The surface this binder covers is almost entirely helical, with leucines and aromatic rings set among charged side chains, many of them acidic. It belongs to a phage gp6-like head-tail connector protein from Bacilli.

Target sequence: MHISHSSEDDNLKRLLSFSNADLQEKCGKFDIDENERAKELVFERTRYAYNDALEYFNDNFLSQINSLGLSISIKEGEPDAAV

Starting minibinder, 68 residues: DKKVKKLVKPIKELSKESYIKEVIIPSIKEAKEEGDKAQVRKLKRFARVLIRILGMSAEDFEEELADD

Predicted structure:
Amino acid sequence: MHISHSSEDDNLKRLLSFSNADLQEKCGKFDIDENERAKELVFERTRYAYNDALEYFNDNFLSQINSLGLSISIKEGEPDAAV
Amino acid sequence: DKKVKKLVKPIKELSKESYIKEVIIPSIKEAKEEGDKAQVRKLKRFARVLIRILGMSAEDFEEELADD
Repeated sequence: MHISHSSEDDNLKRLLSFSNADLQEKCGKFDIDENERAKELVFERTRYAYNDALEYFNDNFLSQINSLGLSISIKEGEPDAAV
Repeated sequence: DKKVKKLVKPIKELSKESYIKEVIIPSIKEAKEEGDKAQVRKLKRFARVLIRILGMSAEDFEEELADD
């Protein structure tokens, strides 16, 4: 069977898990339940991969990926950086 | 639950309803207004699979994702 419902579901589950891991590697650790920008990027990366367009995701979302990474880095570097 | 450093929340418990309501459904409406029927079908298919694998209530989105 080339395509079935269980195969399609398993594929999307894998893409979701991989997208979460990949963005945390690029941006730093986040909890997707506590970070709406990260959540949207994980779902959008998954959509691009699902439609065989993943190669365009980084370019289309580069600014948002960098912004998320910076915001996470600032939070971990901790507040005295604003001095 | 003192040892919550390893969250056992699966991805399916994310705020997936917010993404569907605030990103995908508006994108479907925009594609309909532009007459882009292929995009409407792609968005609806993606949303249906996502709803199914995340264990969401299909009834909350059934009318907006149905294309009769």

At the start, the binder's second helix lays F46, V49, L50 and I53 around target L12, while Y19 on its first helix meets target F43 and E44. Each round makes one or more replacements in the working design, the best so far. The structures and binding effects described here may be plausible, but all are computed, not measured.

## Round 1: E13G

With E13G in a binder loop, predicted affinity increases greatly. The glutamate has no stable partner, whereas the glycine backbone hydrogen-bonds to target E40. The binder shifts, bringing its K42 against target Y50 and N51 and into a salt bridge with D52. Glycine probably removes charge repulsion and lets the loop bend closer. This becomes the working design.

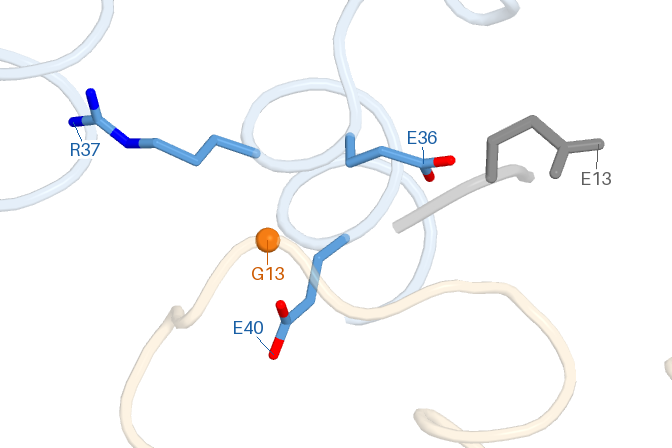
E13G near target E36, R37 and E40, with the old side chain gray, the new residue orange and the target's residues blue. The close-ups each come from a single predicted structure, whose polar contacts are dashed; the text counts only contacts that most of the models share.

## Round 2: L14N

Predicted affinity decreases with L14N, next along the loop. Leucine rests against target E40 and bonds to it through the backbone. Asparagine keeps neither contact, and the binder moves. The nonpolar side chain may hold the backbone in bonding position, and it stays.

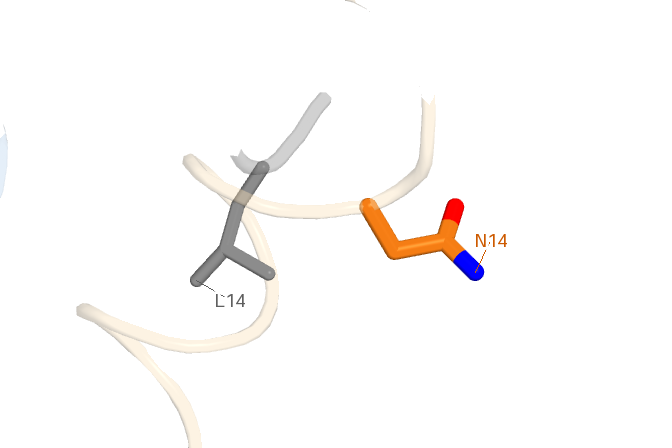
L14N, with no target residue near enough to draw.

## Round 3: E17D

Shortening a first-helix side chain by E17D decreases predicted affinity sharply. Unlike glutamate, aspartate contacts target K39, but the binder shifts, its K16 leaving target F43 and its K42 leaving target Y50 and D52. Aspartate's weaker preference for helices may be responsible. The replacement is dropped.

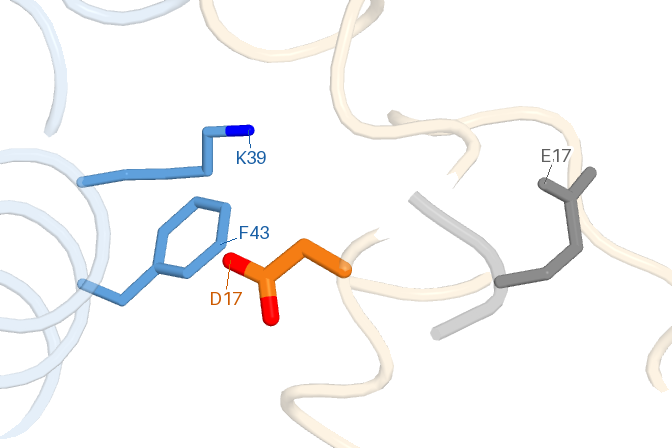
E17D beside target K39 and F43.

## Round 4: V8Q

The loop replacement V8Q decreases predicted affinity. Valine lies against target N60, its backbone bonded to target Y48, while glutamine only grazes target F61. Losing that attachment probably loosens the loop, and the working design stands.

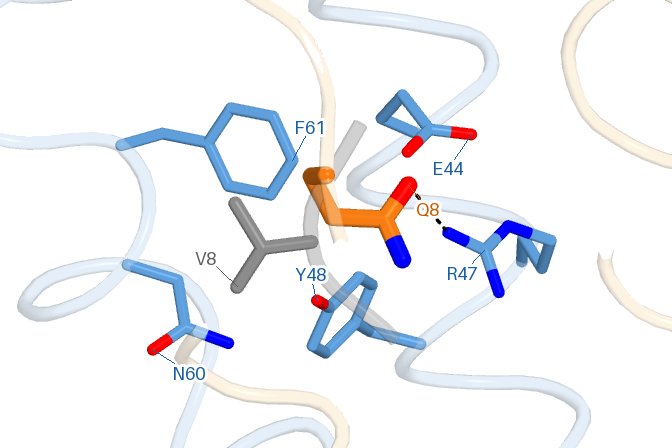
V8Q among target Y48, N60 and F61.

## Round 5: V8Q, K16S, L50I

Combining V8Q, K16S and L50I brings a large decrease in predicted affinity. Binder Q8 merely brushes target R47 and Y48, position 16 loses target F43, and position 50 trades target L12 for F43 while keeping L16. The cost cannot be divided among the three, and the set is discarded.

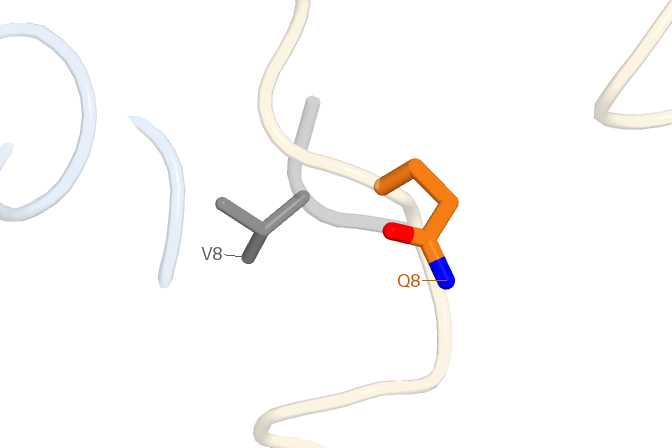
V8Q, with no target residue within drawing range.

## Round 6: V23E

When V23E adds a charge to the first helix, predicted affinity decreases. Valine sits lightly by target E40 and E44, and glutamate puts a negative charge close to E44. Repulsion is the likely cause, so valine stays.

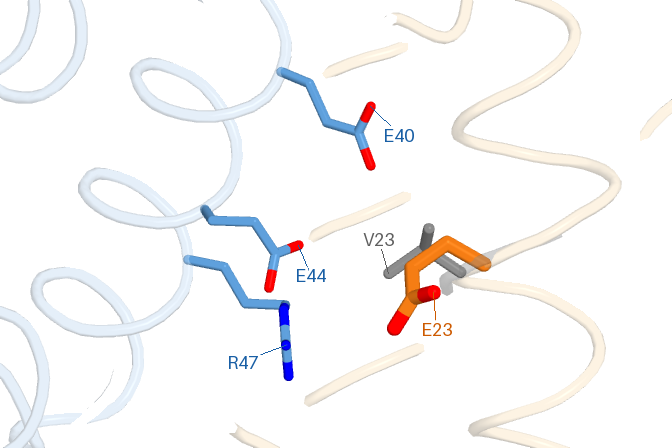
V23E facing target E40, E44 and R47.

## Round 7: P10F, G13E, Y19K

Predicted affinity decreases steeply with P10F, G13E and Y19K, and the binder can no longer be placed reliably. Beforehand, its P10 skims target E40, its G13 bonds to that residue, and its Y19 lies across target E40, F43 and E44. Any of these changes could contribute, and none is kept.

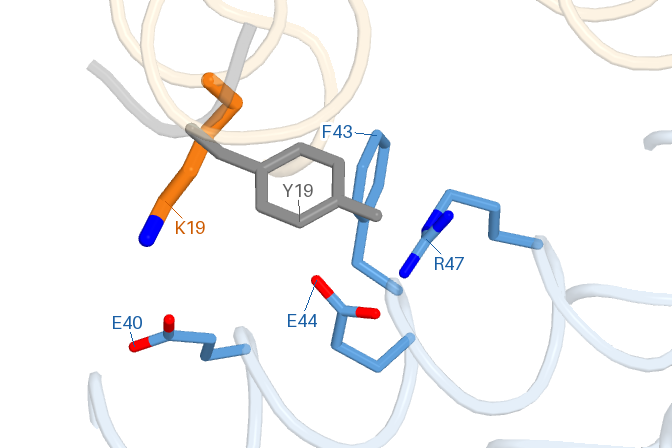
Y19K with target E40, F43, E44 and R47.

## Round 8: I53V

Trimming a second-helix side chain by I53V decreases predicted affinity. Valine still meets target D9, L12 and K13 but falls short of L16. Isoleucine's extra carbon appears to fill out this hydrophobic patch, and isoleucine is retained.

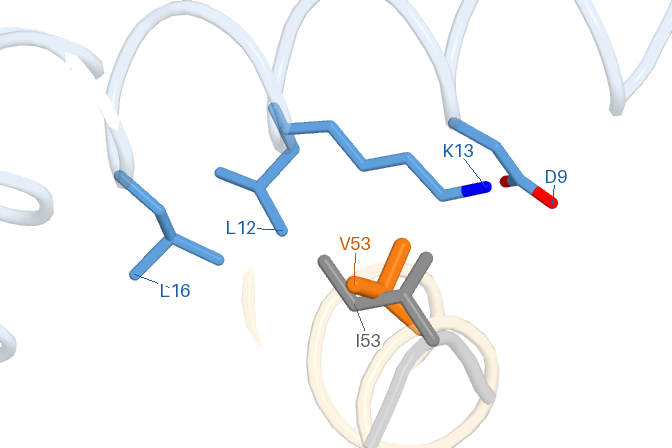
I53V with target D9, L12, K13 and L16.

## Round 9: V8F, K9Y, S15N

A large decrease in predicted affinity follows the loop replacements V8F, K9Y and S15N. Binder position 8 leaves target Y48 and N60 for S17, position 9 moves to target S17 and N20, and position 15 meets target K39. The new aromatic rings may draw the loop to a less suitable surface, though no single replacement is isolated. The working design is unchanged.

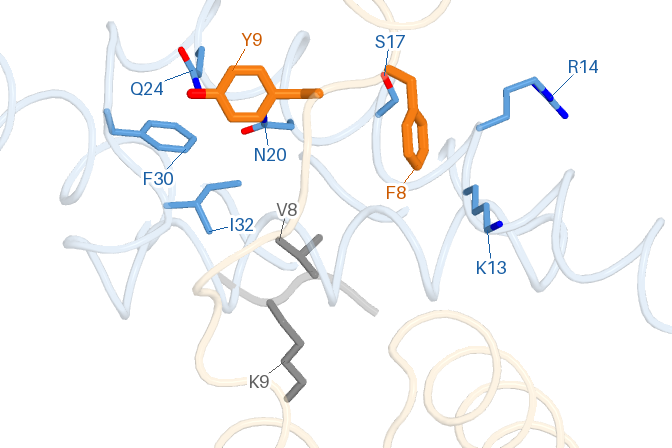
V8F and K9Y near target S17 and N20.

## Round 10: D1S, K6R, V8Q

Predicted affinity increases with D1S, K6R and V8Q, near the binder's N-terminus. Position 1, previously free, lightly touches target Y56, and position 6 still has no lasting partner. Binder Q8 hydrogen-bonds to the backbone of target D59, in place of valine's contacts with Y48 and N60.

V8Q alone is unfavorable in round 4, so one or both companions must make the difference, perhaps by repositioning the chain. All three enter the working design.

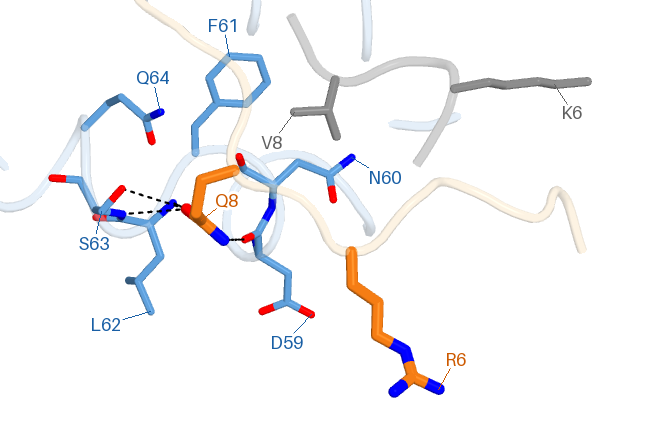
V8Q and K6R with target D59, N60, F61 and Q64.

## Round 11: L14N

Repeated in this background, L14N decreases predicted affinity greatly. Position 14 again lets go of target E40, and as the binder shifts, its I11 loses target R37, L41 and F61. Leucine seems to support the surrounding loop, and it remains.

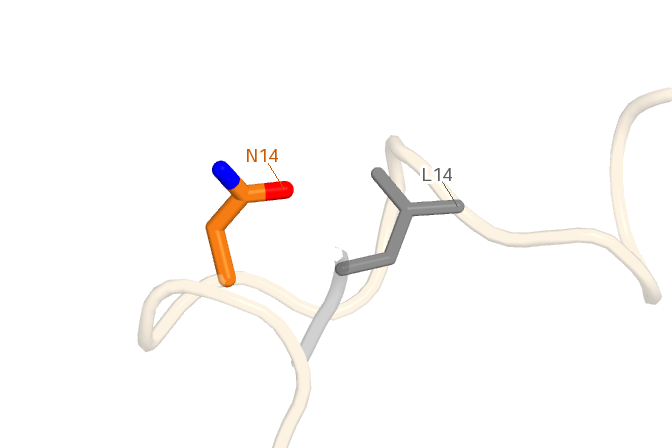
L14N, with the earlier binder overlaid on the new pose.

## Round 12: L50I

On its own, L50I produces a steep decrease in predicted affinity. Leucine contacts target L12 from the second helix, whereas the isoleucine variant has no dependable placement. The two are isomers, so shape is the likely issue: isoleucine branches next to the backbone and may fit this helix poorly. Leucine is kept.

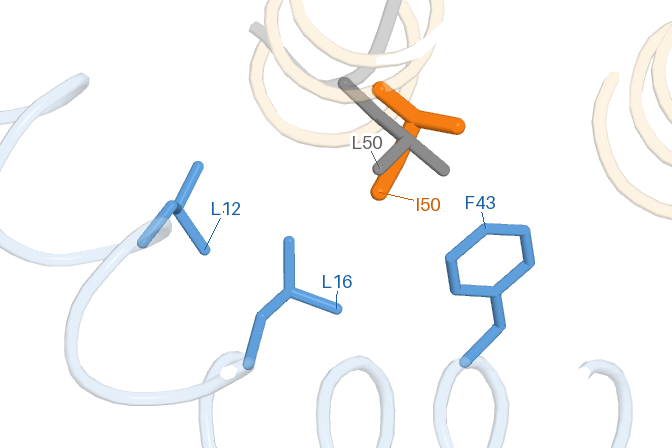
L50I with target L12, L16 and F43.

## Round 13: S27D

S27D, in the first helix, leaves predicted affinity essentially unchanged. Serine has no regular partner, and aspartate forms a salt bridge with target R47. The attraction may only repay the cost of stripping water from the charges. The replacement is not carried forward.

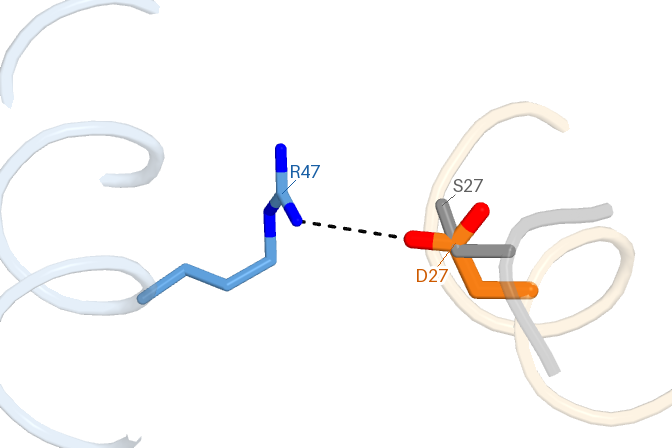
S27D beside target R47.

## Round 14: K16S

Predicted affinity decreases sharply with K16S alone. Serine, like lysine, contacts target F43, so the local contact does not explain the result. Elsewhere, binder K12 and L14 lose their backbone bonds to target E40, and binder K42 loses its salt bridge. Lysine, which stays, may help seat the neighboring loop.

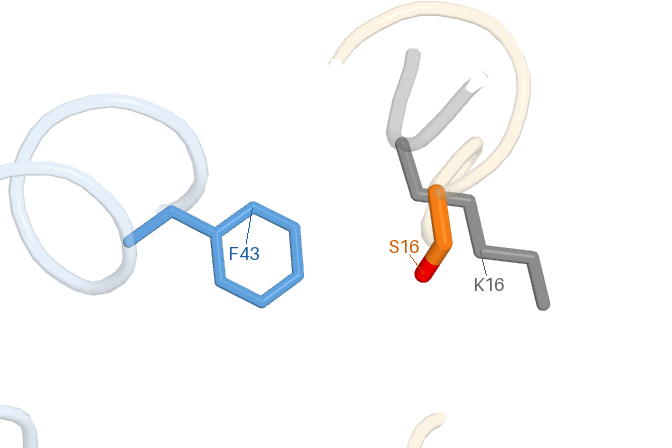
K16S beside target F43.

## Round 15: G13E

Restoring the original glutamate with G13E greatly decreases predicted affinity. The backbone bond to target E40 disappears, the binder shifts, and its I11 leaves target R37, E40 and L41. This mirrors round 1 and suggests that the loop depends on a small, flexible, uncharged residue here. Glycine remains.

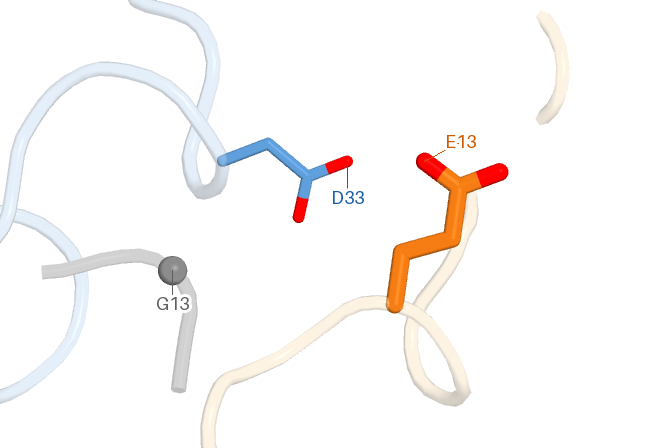
G13E with target D33.

## Round 16: V4A

V4A, near the N-terminus, causes a large decrease in predicted affinity. Valine leans on target Y56, while alanine holds no lasting contact. With no other contact changing, this hydrophobic pairing probably pins down the end of the chain. Valine is retained.

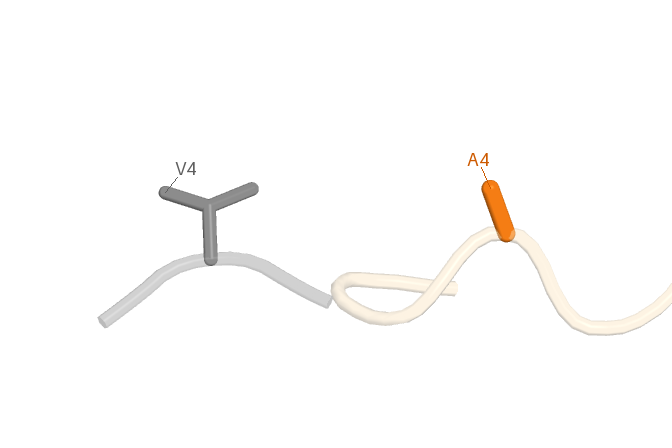
V4A, with no target residue close enough to show.

## Round 17: L14N, K16S, L50I

Together, L14N, K16S and L50I decrease predicted affinity steeply. Binder position 14 keeps only a glancing touch on target E40, position 16 leaves target F43, and position 50 moves from target L12 to L16 and F43. Each is unfavorable alone, and new contacts from binder K3 and L7 evidently do not compensate. None is adopted.

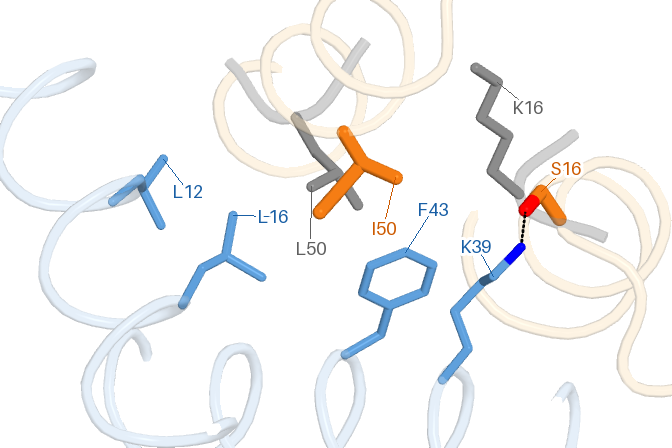
L50I and K16S with target L12, L16, K39 and F43.

## Round 18: V4A, L14N, K16S

With V4A, L14N and K16S, predicted affinity again decreases greatly. Binder position 4 releases target Y56, position 14 releases target E40, and position 16 only skims target K39 and F43. The result agrees with the single replacements, and the working design stands.

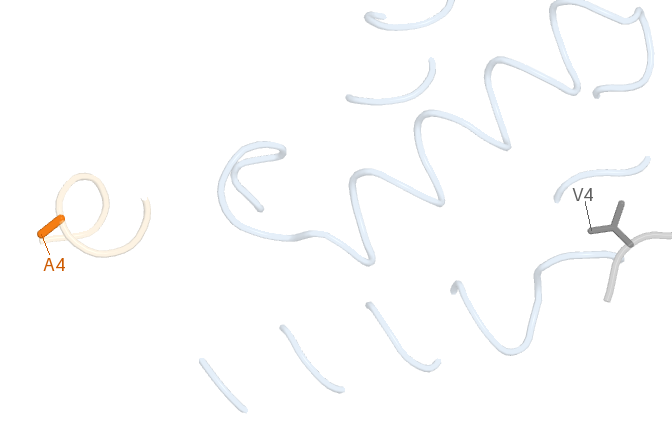
V4A, with the earlier binder superimposed on the new pose.

## Round 19: K16E, F46I, V49S

Predicted affinity decreases sharply with K16E, F46I and V49S, and no trustworthy arrangement emerges. In the working design, K16 meets target F43, F46 sits among target L12, T46, R47 and Y50, and V49 covers target E8 and L12. Reversing a charge while shrinking the hydrophobic face plausibly undermines both helices' contacts, but the effects cannot be separated. The set is discarded.

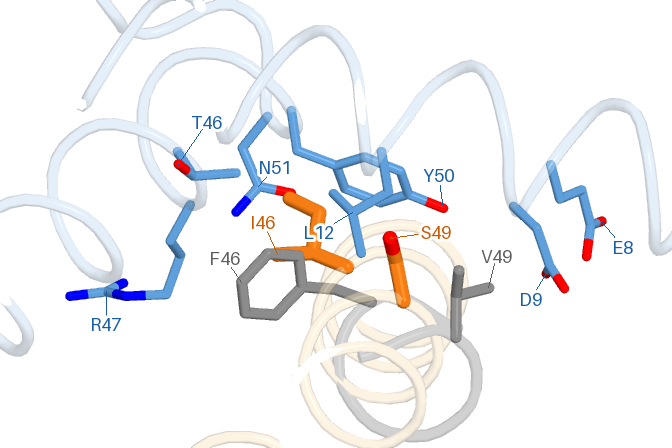
F46I and V49S laid onto the earlier pose, near target E8, L12, T46, R47 and Y50.

## What the predictions favor

The best design comes from round 10 and carries D1S, K6R, V8Q and E13G. Its predicted affinity is far above that of the start, and its interface is modelled with confidence.

Final sequence: SKKVKRLQKPIKGLSKESYIKEVIIPSIKEAKEEGDKAQVRKLKRFARVLIRILGMSAEDFEEELADD

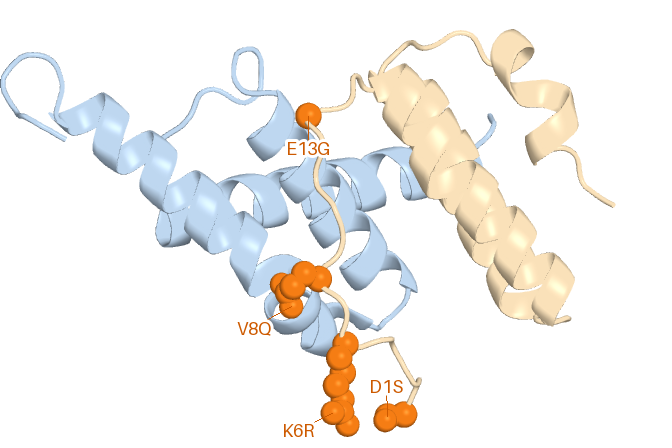
The whole final complex, target pale blue and binder pale orange, with side chains that differ from the start as orange spheres.

The predictions favor a binder loop that offers its backbone, at positions 12 to 14, to target E40. Glycine suits position 13 and leucine position 14, while binder I11 lies against target L41 and F61. Nearer the N-terminus, position 4 needs enough nonpolar bulk to reach target Y56. Glutamine at 8 is favored only alongside the changes at 1 and 6.

On the binder's first helix, the favored pattern is lysine at 16, glutamate at 17 and tyrosine at 19, with the lysine and tyrosine against target F43. The second helix surrounds target L12 with hydrophobic F46, V49, L50 and I53, and exact shape appears to matter at 50 and 53. At its edges, binder K42 pairs with target D52, and binder R52 with target E8 and D9. Binder positions 11, 19, 42, 46, 49 and 52 are never varied alone, so their roles are inferred mainly from contacts.

The predictions argue against glutamate at binder positions 13 and 23, near target E40 and E44, against small polar residues at 14 and 16, and against shorter side chains at 4, 17 and 53.